Target, a MoaD/ThiS family protein from the Terrabacteria group: MPTVYLPAPLRRLTGGASRVEVPPGTVADVLRALDERFPGMRAQLCDEDGSVRAFINVFVNGSEIRTLQGPQTPVGESDEVSIIPAMAGGSTRRSLCP

Starting binder, a 124-residue nanobody: QVQLQQSGGGLVQAGGSLRLSCAASGRTDSILTTGWFRQAPGKEREFVGGIYLIWNYITYADSVRGRFTISRDDAKATVYLQMNSLKPEDTAVYYCATAIAIRGSGGSDARYIWGQGTQVTVSS

Folding the sequences together gives this model.
């Protein structure tokens, strides 16, 4: 199962867990599985139309999905998904903490 | 369209306090985050702290944690940086910046707007 790493603001929805395993699929499938398991997660990660909020970067194995296939980016059995909020700058290469 | 107007700043003695303001005008309902950054002469711009408005979650760089406080006034569309126990190394030009949802992107894309900067000088 792919592993999803969650930022601190979202861990109250998972009971404090910083990582969660979900079934493989697309990024869209992964986010849906997270919300089914932890109600309220989609509202935190996505806008009303289902798009990932602009201040949130989603990485699959270190590559941000907007440089890949977006929500349709495949996530395999051994892949790692990281959800990292960005404070400023359009580039995901900027760190929130130097 | 959103514009940012910064105010506050100036010269203060070490140990003193200042409050910076970042007032937004225009379509302020599209603002997602507001961050504070600073740049000292000859150095790269560095993150100071910021607020994720949807989560009402505030984070700080380690160098300012416990001394600086971020707050908001939604009626004025303004974010503040209260700087206490100021040190000479806090001397820099301070910038606020916002992430603004791009219209029609459903919130999946953003544009970043920067304030004009304000000088903070902390004398020993």
């Amino acid at each position: 199962m792919p592993t999803v790493y969650l930022p601190a603001p979202l861990r109250r929805l998972t009971g404090g867990a910083s990582r969660v395993e979900v079934p493989p699929g697309t990024v869209a499938d992964v986010l849906r599985a997270l919300d089914e398991r932890f109600p309220g997660m989609r509202a935190q990660l996505c806008d009303e139309d289902g798009s990932v909020r602009a201040f949130i970067n989603v990485f699959v194995n270190g590559s941000e999905i907007r440089t890949l296939q977006g929500p349709q980016t495949p996530v395999g059995e051994s892949d790692e998904v990281s959800i990292i909020p960005a404070m400023a700058g359009g580039s995901t290469r900027r760190s929130l903490c130097p | 369209q959103v514009q940012l107007q910064q105010s506050g700043g100036g010269l203060v003695q070490a140990g003193g306090s200042l409050r910076l303001s970042c007032a937004a005008s225009g379509r302020t309902d599209s603002i997602l985050t507001t961050g504070w950054f600073r740049q000292a002469p000859g150095k790269e711009r560095e993150f100071v702290g910021g607020i994720y408005l949807i989560w009402n979650y505030i984070t700080y760089a380690d160098s300012v944690r416990g001394r600086f406080t971020i707050s908001r006034d939604d009626a004025k569309a303004t974010v503040y940086l209260q700087m206490n126990s100021l040190k000479p190394e806090d001397t820099a030009v301070y910038y606020c910046a916002t992430a603004i949802a791009i219209r029609g992107s459903g919130g999946s894309d953003a544009r970043y707007i920067w304030g004009q900067g304000t000088q903070v000088t902390v004398s020993s």

The site comprises target residues A8, P9, L10 and Q44 in helices, I56 and P85 in strands, and loop residues D47, D49, R53 to F55 and A86 to G90. The nanobody meets it with all three CDRs and with framework residues F37 and F47. Numbering is sequential along each chain and follows no antibody scheme. All structures and binding effects here come from computer prediction, not measurement. Each candidate carries one binder substitution and is compared with the template, the best design up to that point.

The first candidate is T33F in CDR1, where threonine lies against target F55 and M87 and hydrogen-bonds to the M87 backbone. It is a poorer predicted binder than the starting design. The model cannot place it reliably, perhaps because phenylalanine is much bulkier and has no hydroxyl.

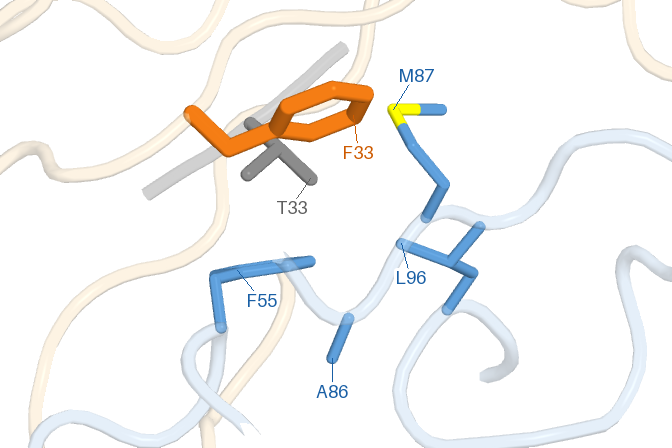
T33F is shown with the old side chain in gray, the new one in orange and target F55, A86 and M87 in blue. In every panel, a dashed line is a polar contact in that particular model; the text counts only contacts that most of the models share.

A110G removes a CDR3 methyl group that only grazes target A54. The predicted effect is negative, and the binding mode becomes uncertain. So marginal a contact hardly explains this, though glycine may loosen the loop in this template.

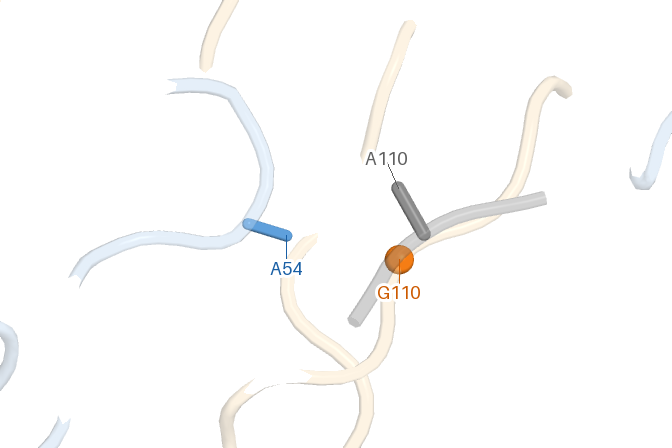
A110G is shown with target A54.

Y112L replaces a CDR3 tyrosine that rests on target A88 and G89. The candidate scores below the template and has no dependable docking position. A branched aliphatic side chain may fit this small-residue stretch less well than a flat ring.

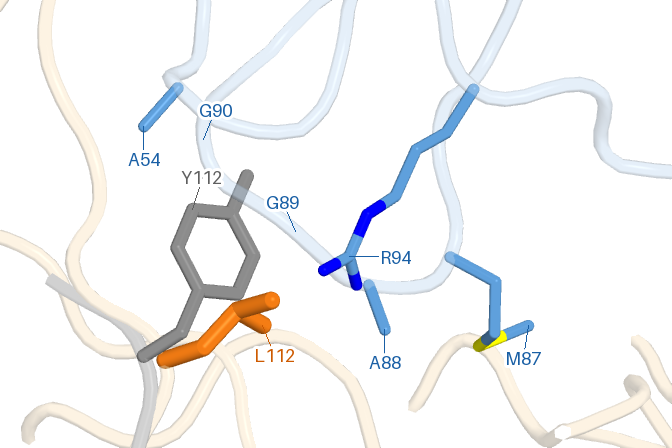
Y112L, laid onto the earlier design's pose, is shown near target A88, G89 and G90.

Y112H puts histidine in place of the same tyrosine. This is predicted to be helpful, and the candidate becomes the template. The binder shifts, H112 packs against target A88, and binder G107 loses its backbone hydrogen bond with target A54. The contacts alone do not explain the gain, but a smaller ring that remains flat and polar may settle more easily here.

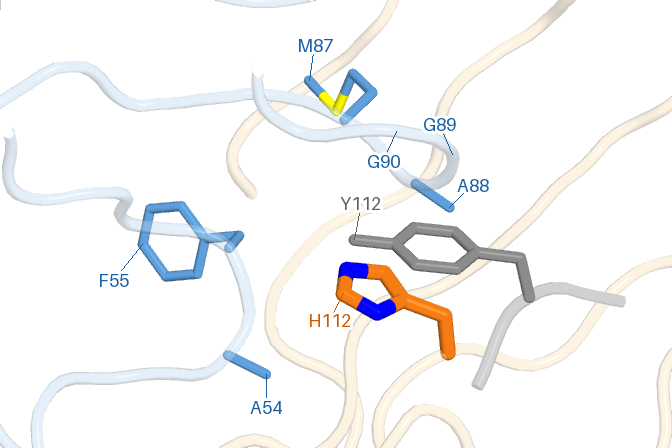
Y112H is shown near target M87, A88, G89 and G90.

A99L enlarges a CDR3 alanine that touches target F55. The result is a better predicted binder and the new template. Leucine reaches both F55 and A88 of the target, probably filling hydrophobic space that alanine leaves open. The pose shifts again: binder L32 gains target A54, binder F37 gains target G89, and binder T33 loses its packing on target M87 while hydrogen-bonding to the A88 backbone.

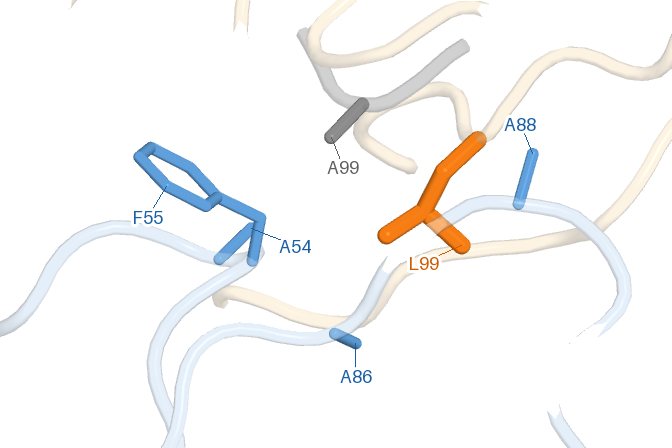
A99L is shown with target A54, F55, A86 and A88.

W55F changes a CDR2 tryptophan that contacts target P9, L10, F55, I56 and P85 and hydrogen-bonds with Q44, including its backbone. It scores far below the template. Phenylalanine touches the same residues but makes no hydrogen bond. Nearby, binder Y57 gains target A8 and binder L32 loses target A54. This patch seems to need the indole's larger surface, its NH donor, or both.

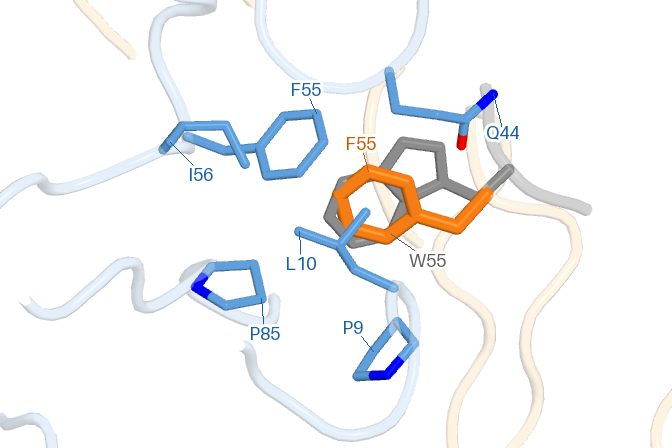
W55F is shown among target P9, L10, Q44, F55, I56 and P85.

A110G is next applied to the template carrying Y112H+A99L, where the alanine still only brushes target A54. It is predicted to be harmless but brings no gain, so it is not kept. Glycine stays just as loosely in touch with A54. The earlier penalty thus appears to depend on the surrounding design.

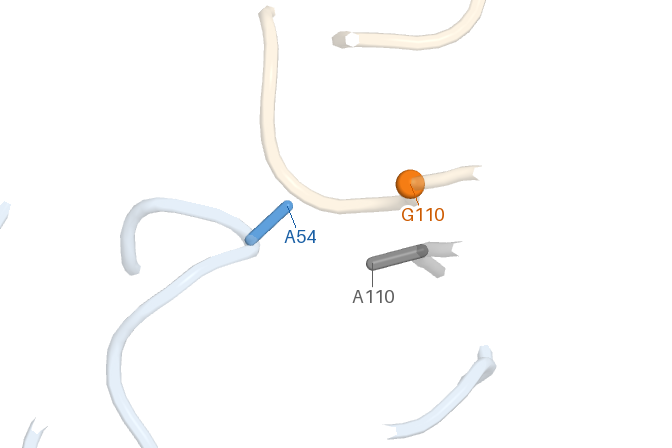
A110G is shown beside target A54.

G50R adds a long, charged side chain at a CDR2 glycine that is just within reach of target M87. The predicted effect is strongly negative. The nanobody docks differently, and the arginine finds no consistent partner on the target. There is probably too little room for it in the template's arrangement.

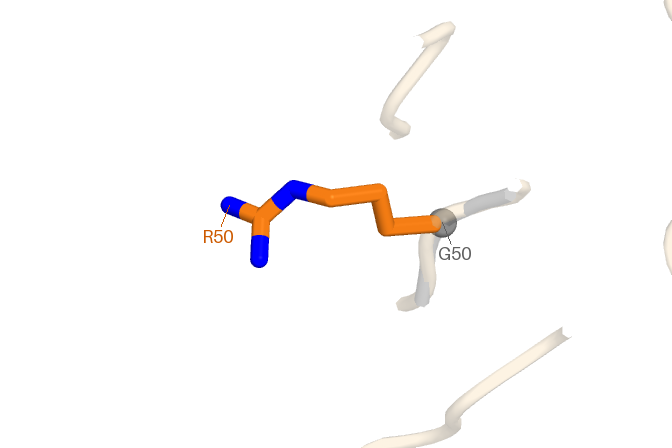
G50R is shown with the old binder laid onto the new pose and no target residue close enough to draw.

Y52E replaces a CDR2 tyrosine lying across target F55, P85, A86 and M87. This candidate is a much poorer predicted binder, with no well-defined pose. Glutamate gives up the ring and would bring a charge onto a largely nonpolar surface.

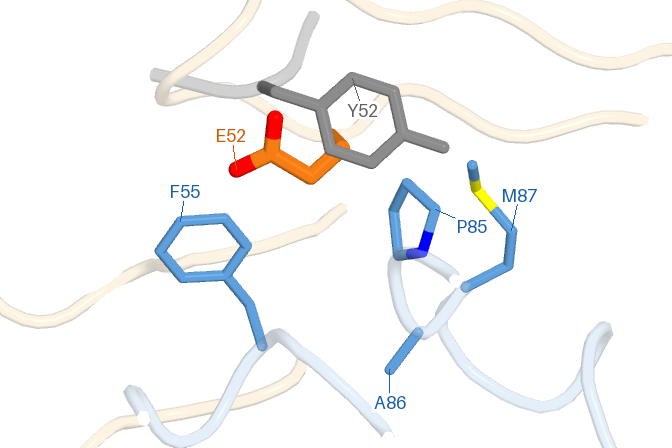
Y52E is shown with target F55, P85, A86 and M87.

Y57L alters the CDR2 tyrosine that packs against target P9. The substitution is predicted to be very harmful, and the model no longer settles on a complex. Aromatic rings stack well on proline, and leucine probably cannot supply that flat face.

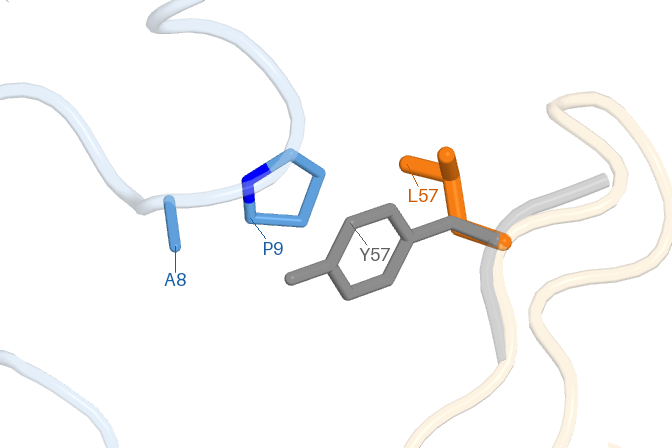
Y57L, laid onto the earlier design's pose, is shown with target A8 and P9.

G50M places methionine at the glycine bordering target M87. It scores well below the template. Methionine does pack on target M87 and A88, and binder Y52, W55 and Y57 gain contacts with the target's A86 backbone, P7 and A8, respectively. However, binder L32 loses target A54, binder Y52 loses target M87, and binder T33 loses its hydrogen bond to target A88. The added bulk seems to displace neighbors from more useful positions.

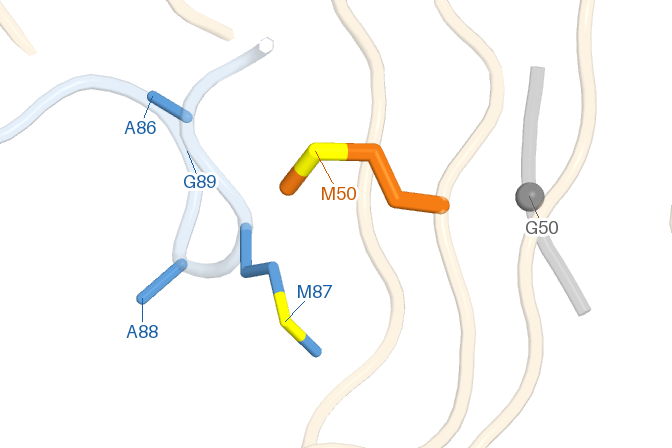
G50M is shown with target A86, M87, A88 and G89.

Y52Q substitutes a neutral amide for the ring that covers target F55 and P85 to M87. The predicted effect is large and negative, and the placement of the binder is unreliable. Since glutamine and glutamate both fare badly, loss of the ring is a likelier cause than charge alone.

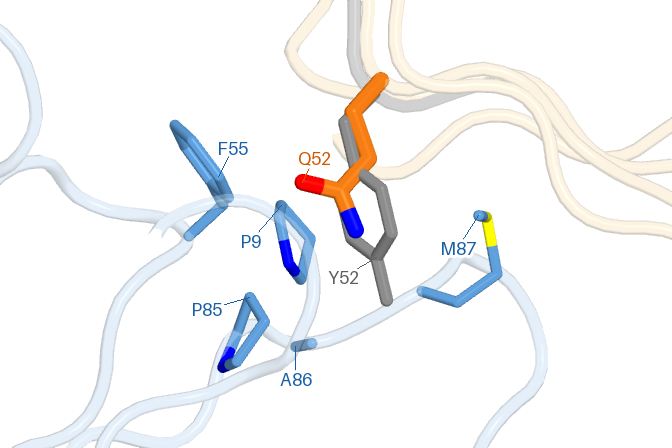
Y52Q, laid onto the earlier design's pose, is shown with target F55, P85, A86 and M87.

H112T replaces the histidine, which in the current template packs on target A88 and G89 and hydrogen-bonds to the G89 backbone. It is a far poorer predicted binder, and no convincing complex emerges. Threonine is polar but short, and together with the leucine result this suggests that the position needs a ring.

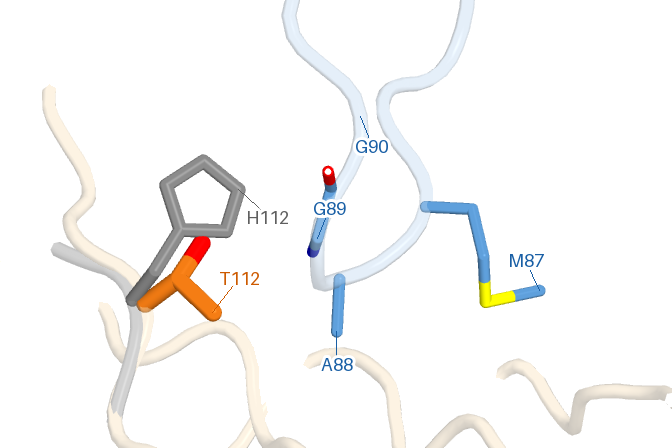
H112T, laid onto the earlier design's pose, is shown near target A88, G89 and G90.

A101R lengthens a CDR3 alanine that has no persistent contact with the target. It scores above the template and replaces it. Arginine forms a salt bridge with target D47, and binder T33 regains its packing on target M87. The long, positive side chain likely helps by reaching an acidic loop that alanine cannot.

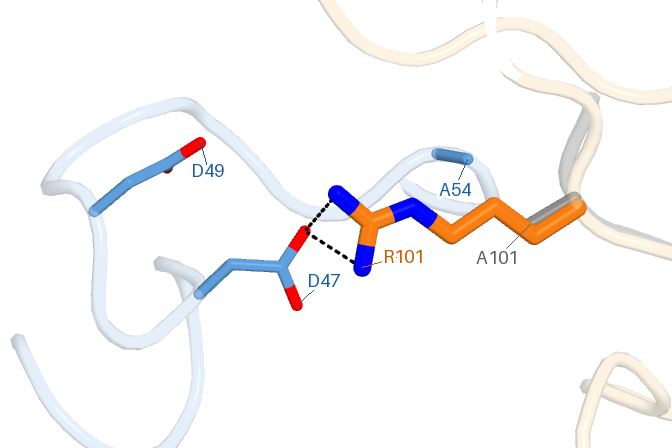
A101R is shown with target D47, D49 and A54.

I54P changes a CDR2 isoleucine resting against target R53. It is predicted to be severely harmful and leaves the pose unresolved. Proline restricts the backbone and removes its NH, which may distort the loop that presents binder Y52 and W55.

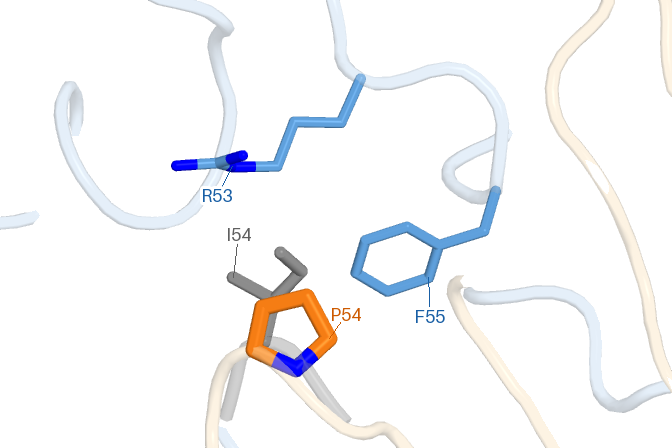
I54P, laid onto the earlier design's pose, is shown with target R53 and F55.

I54L exchanges the same isoleucine, beside target R53, for its isomer. The predicted effect is positive, and the substitution joins the template. Leucine packs on target F55 as well as R53, although binder W55 loses its hydrogen bond to the target Q44 backbone. Branching one carbon farther from the backbone probably lets it fit better against the phenyl ring.

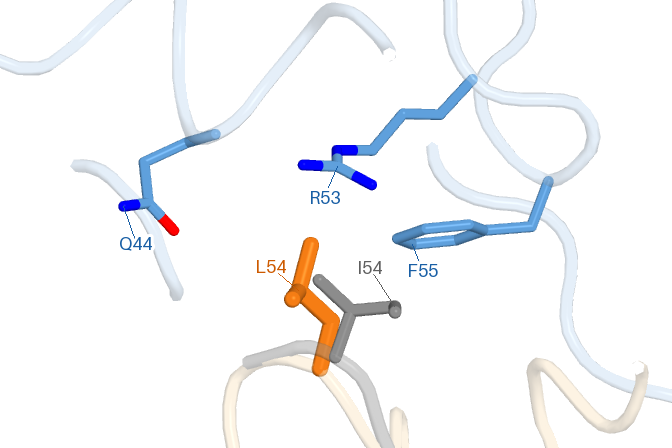
I54L is shown with target Q44, R53 and F55.

L54F puts a ring in place of that leucine, between target R53 and F55. The candidate scores level with the template, which is retained. Phenylalanine keeps both contacts and reaches target Q44. Binder T33 gains a hydrogen bond to the target A86 backbone and binder S108 packs on target R66, but binder Y52 loses its hydrogen bond to the target P85 backbone. These changes may offset one another.

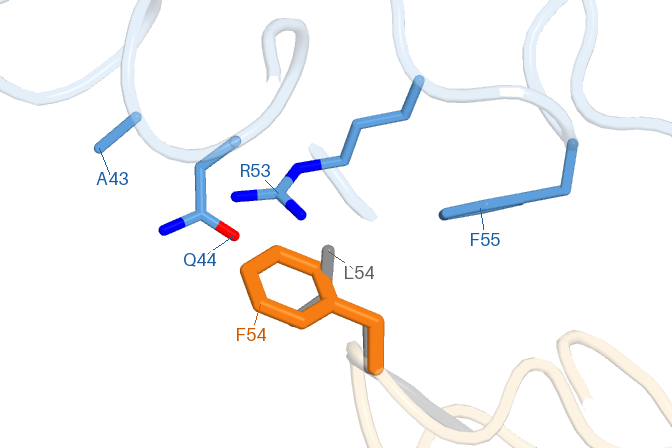
L54F is shown with target A43, Q44, R53 and F55.

G50M is then tested with A101R+I54L also in place, the glycine still at the edge of target M87. It is a much poorer predicted binder, this time without a trustworthy pose. As with the other substitutions here, the likely problem is lack of space for a long side chain.

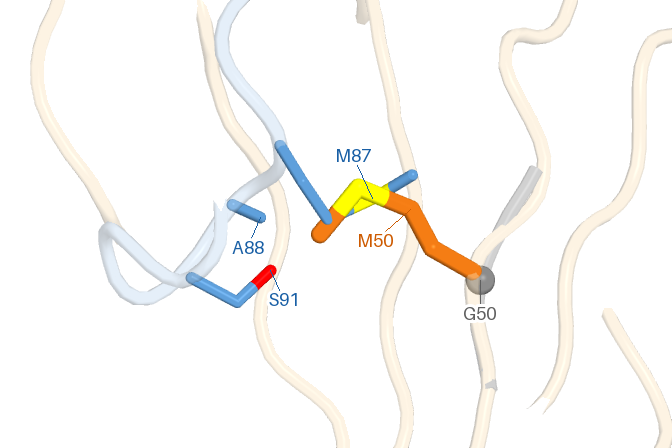
G50M, laid onto the earlier design's pose, is shown with target M87, A88 and S91.

The best design overall carries I54L+A99L+A101R+Y112H. It is a far better predicted binder than the starting nanobody, and its interface is modelled with confidence.

Final sequence: QVQLQQSGGGLVQAGGSLRLSCAASGRTDSILTTGWFRQAPGKEREFVGGIYLLWNYITYADSVRGRFTISRDDAKATVYLQMNSLKPEDTAVYYCATLIRIRGSGGSDARHIWGQGTQVTVSS

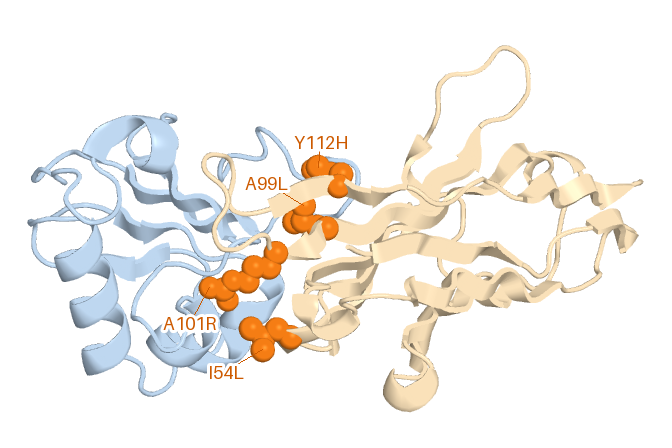
The final complex is shown with the target in pale blue, the binder in pale orange and the side chains that differ from the start as orange spheres.

The predictions favor a binder that surrounds target F55 with close-fitting side chains, here L32, T33, Y52, L54, W55 and L99. In CDR2 they favor keeping three aromatics: W55 on the target patch around P9, L10 and I56 with a hydrogen bond to Q44, Y52 across target F55, P85 and M87, and Y57 against target P9. Leucine suits binder positions 54 and 99, and phenylalanine does about as well at 54. Along target M87 to G89, where framework residues F37, F47 and W114 also pack, a small polar ring is preferred at binder position 112. Arginine at binder position 101 supplies a charge partner for target D47.

The predictions disfavor long side chains at binder position 50, a bulky ring at 33, proline at 54, a smaller ring at 55, and the non-aromatic replacements tried at 52, 57 and 112. Glycine at 110 offers no predicted advantage. Added contacts are not enough in themselves, and appear to help only when they leave the surrounding fit largely intact.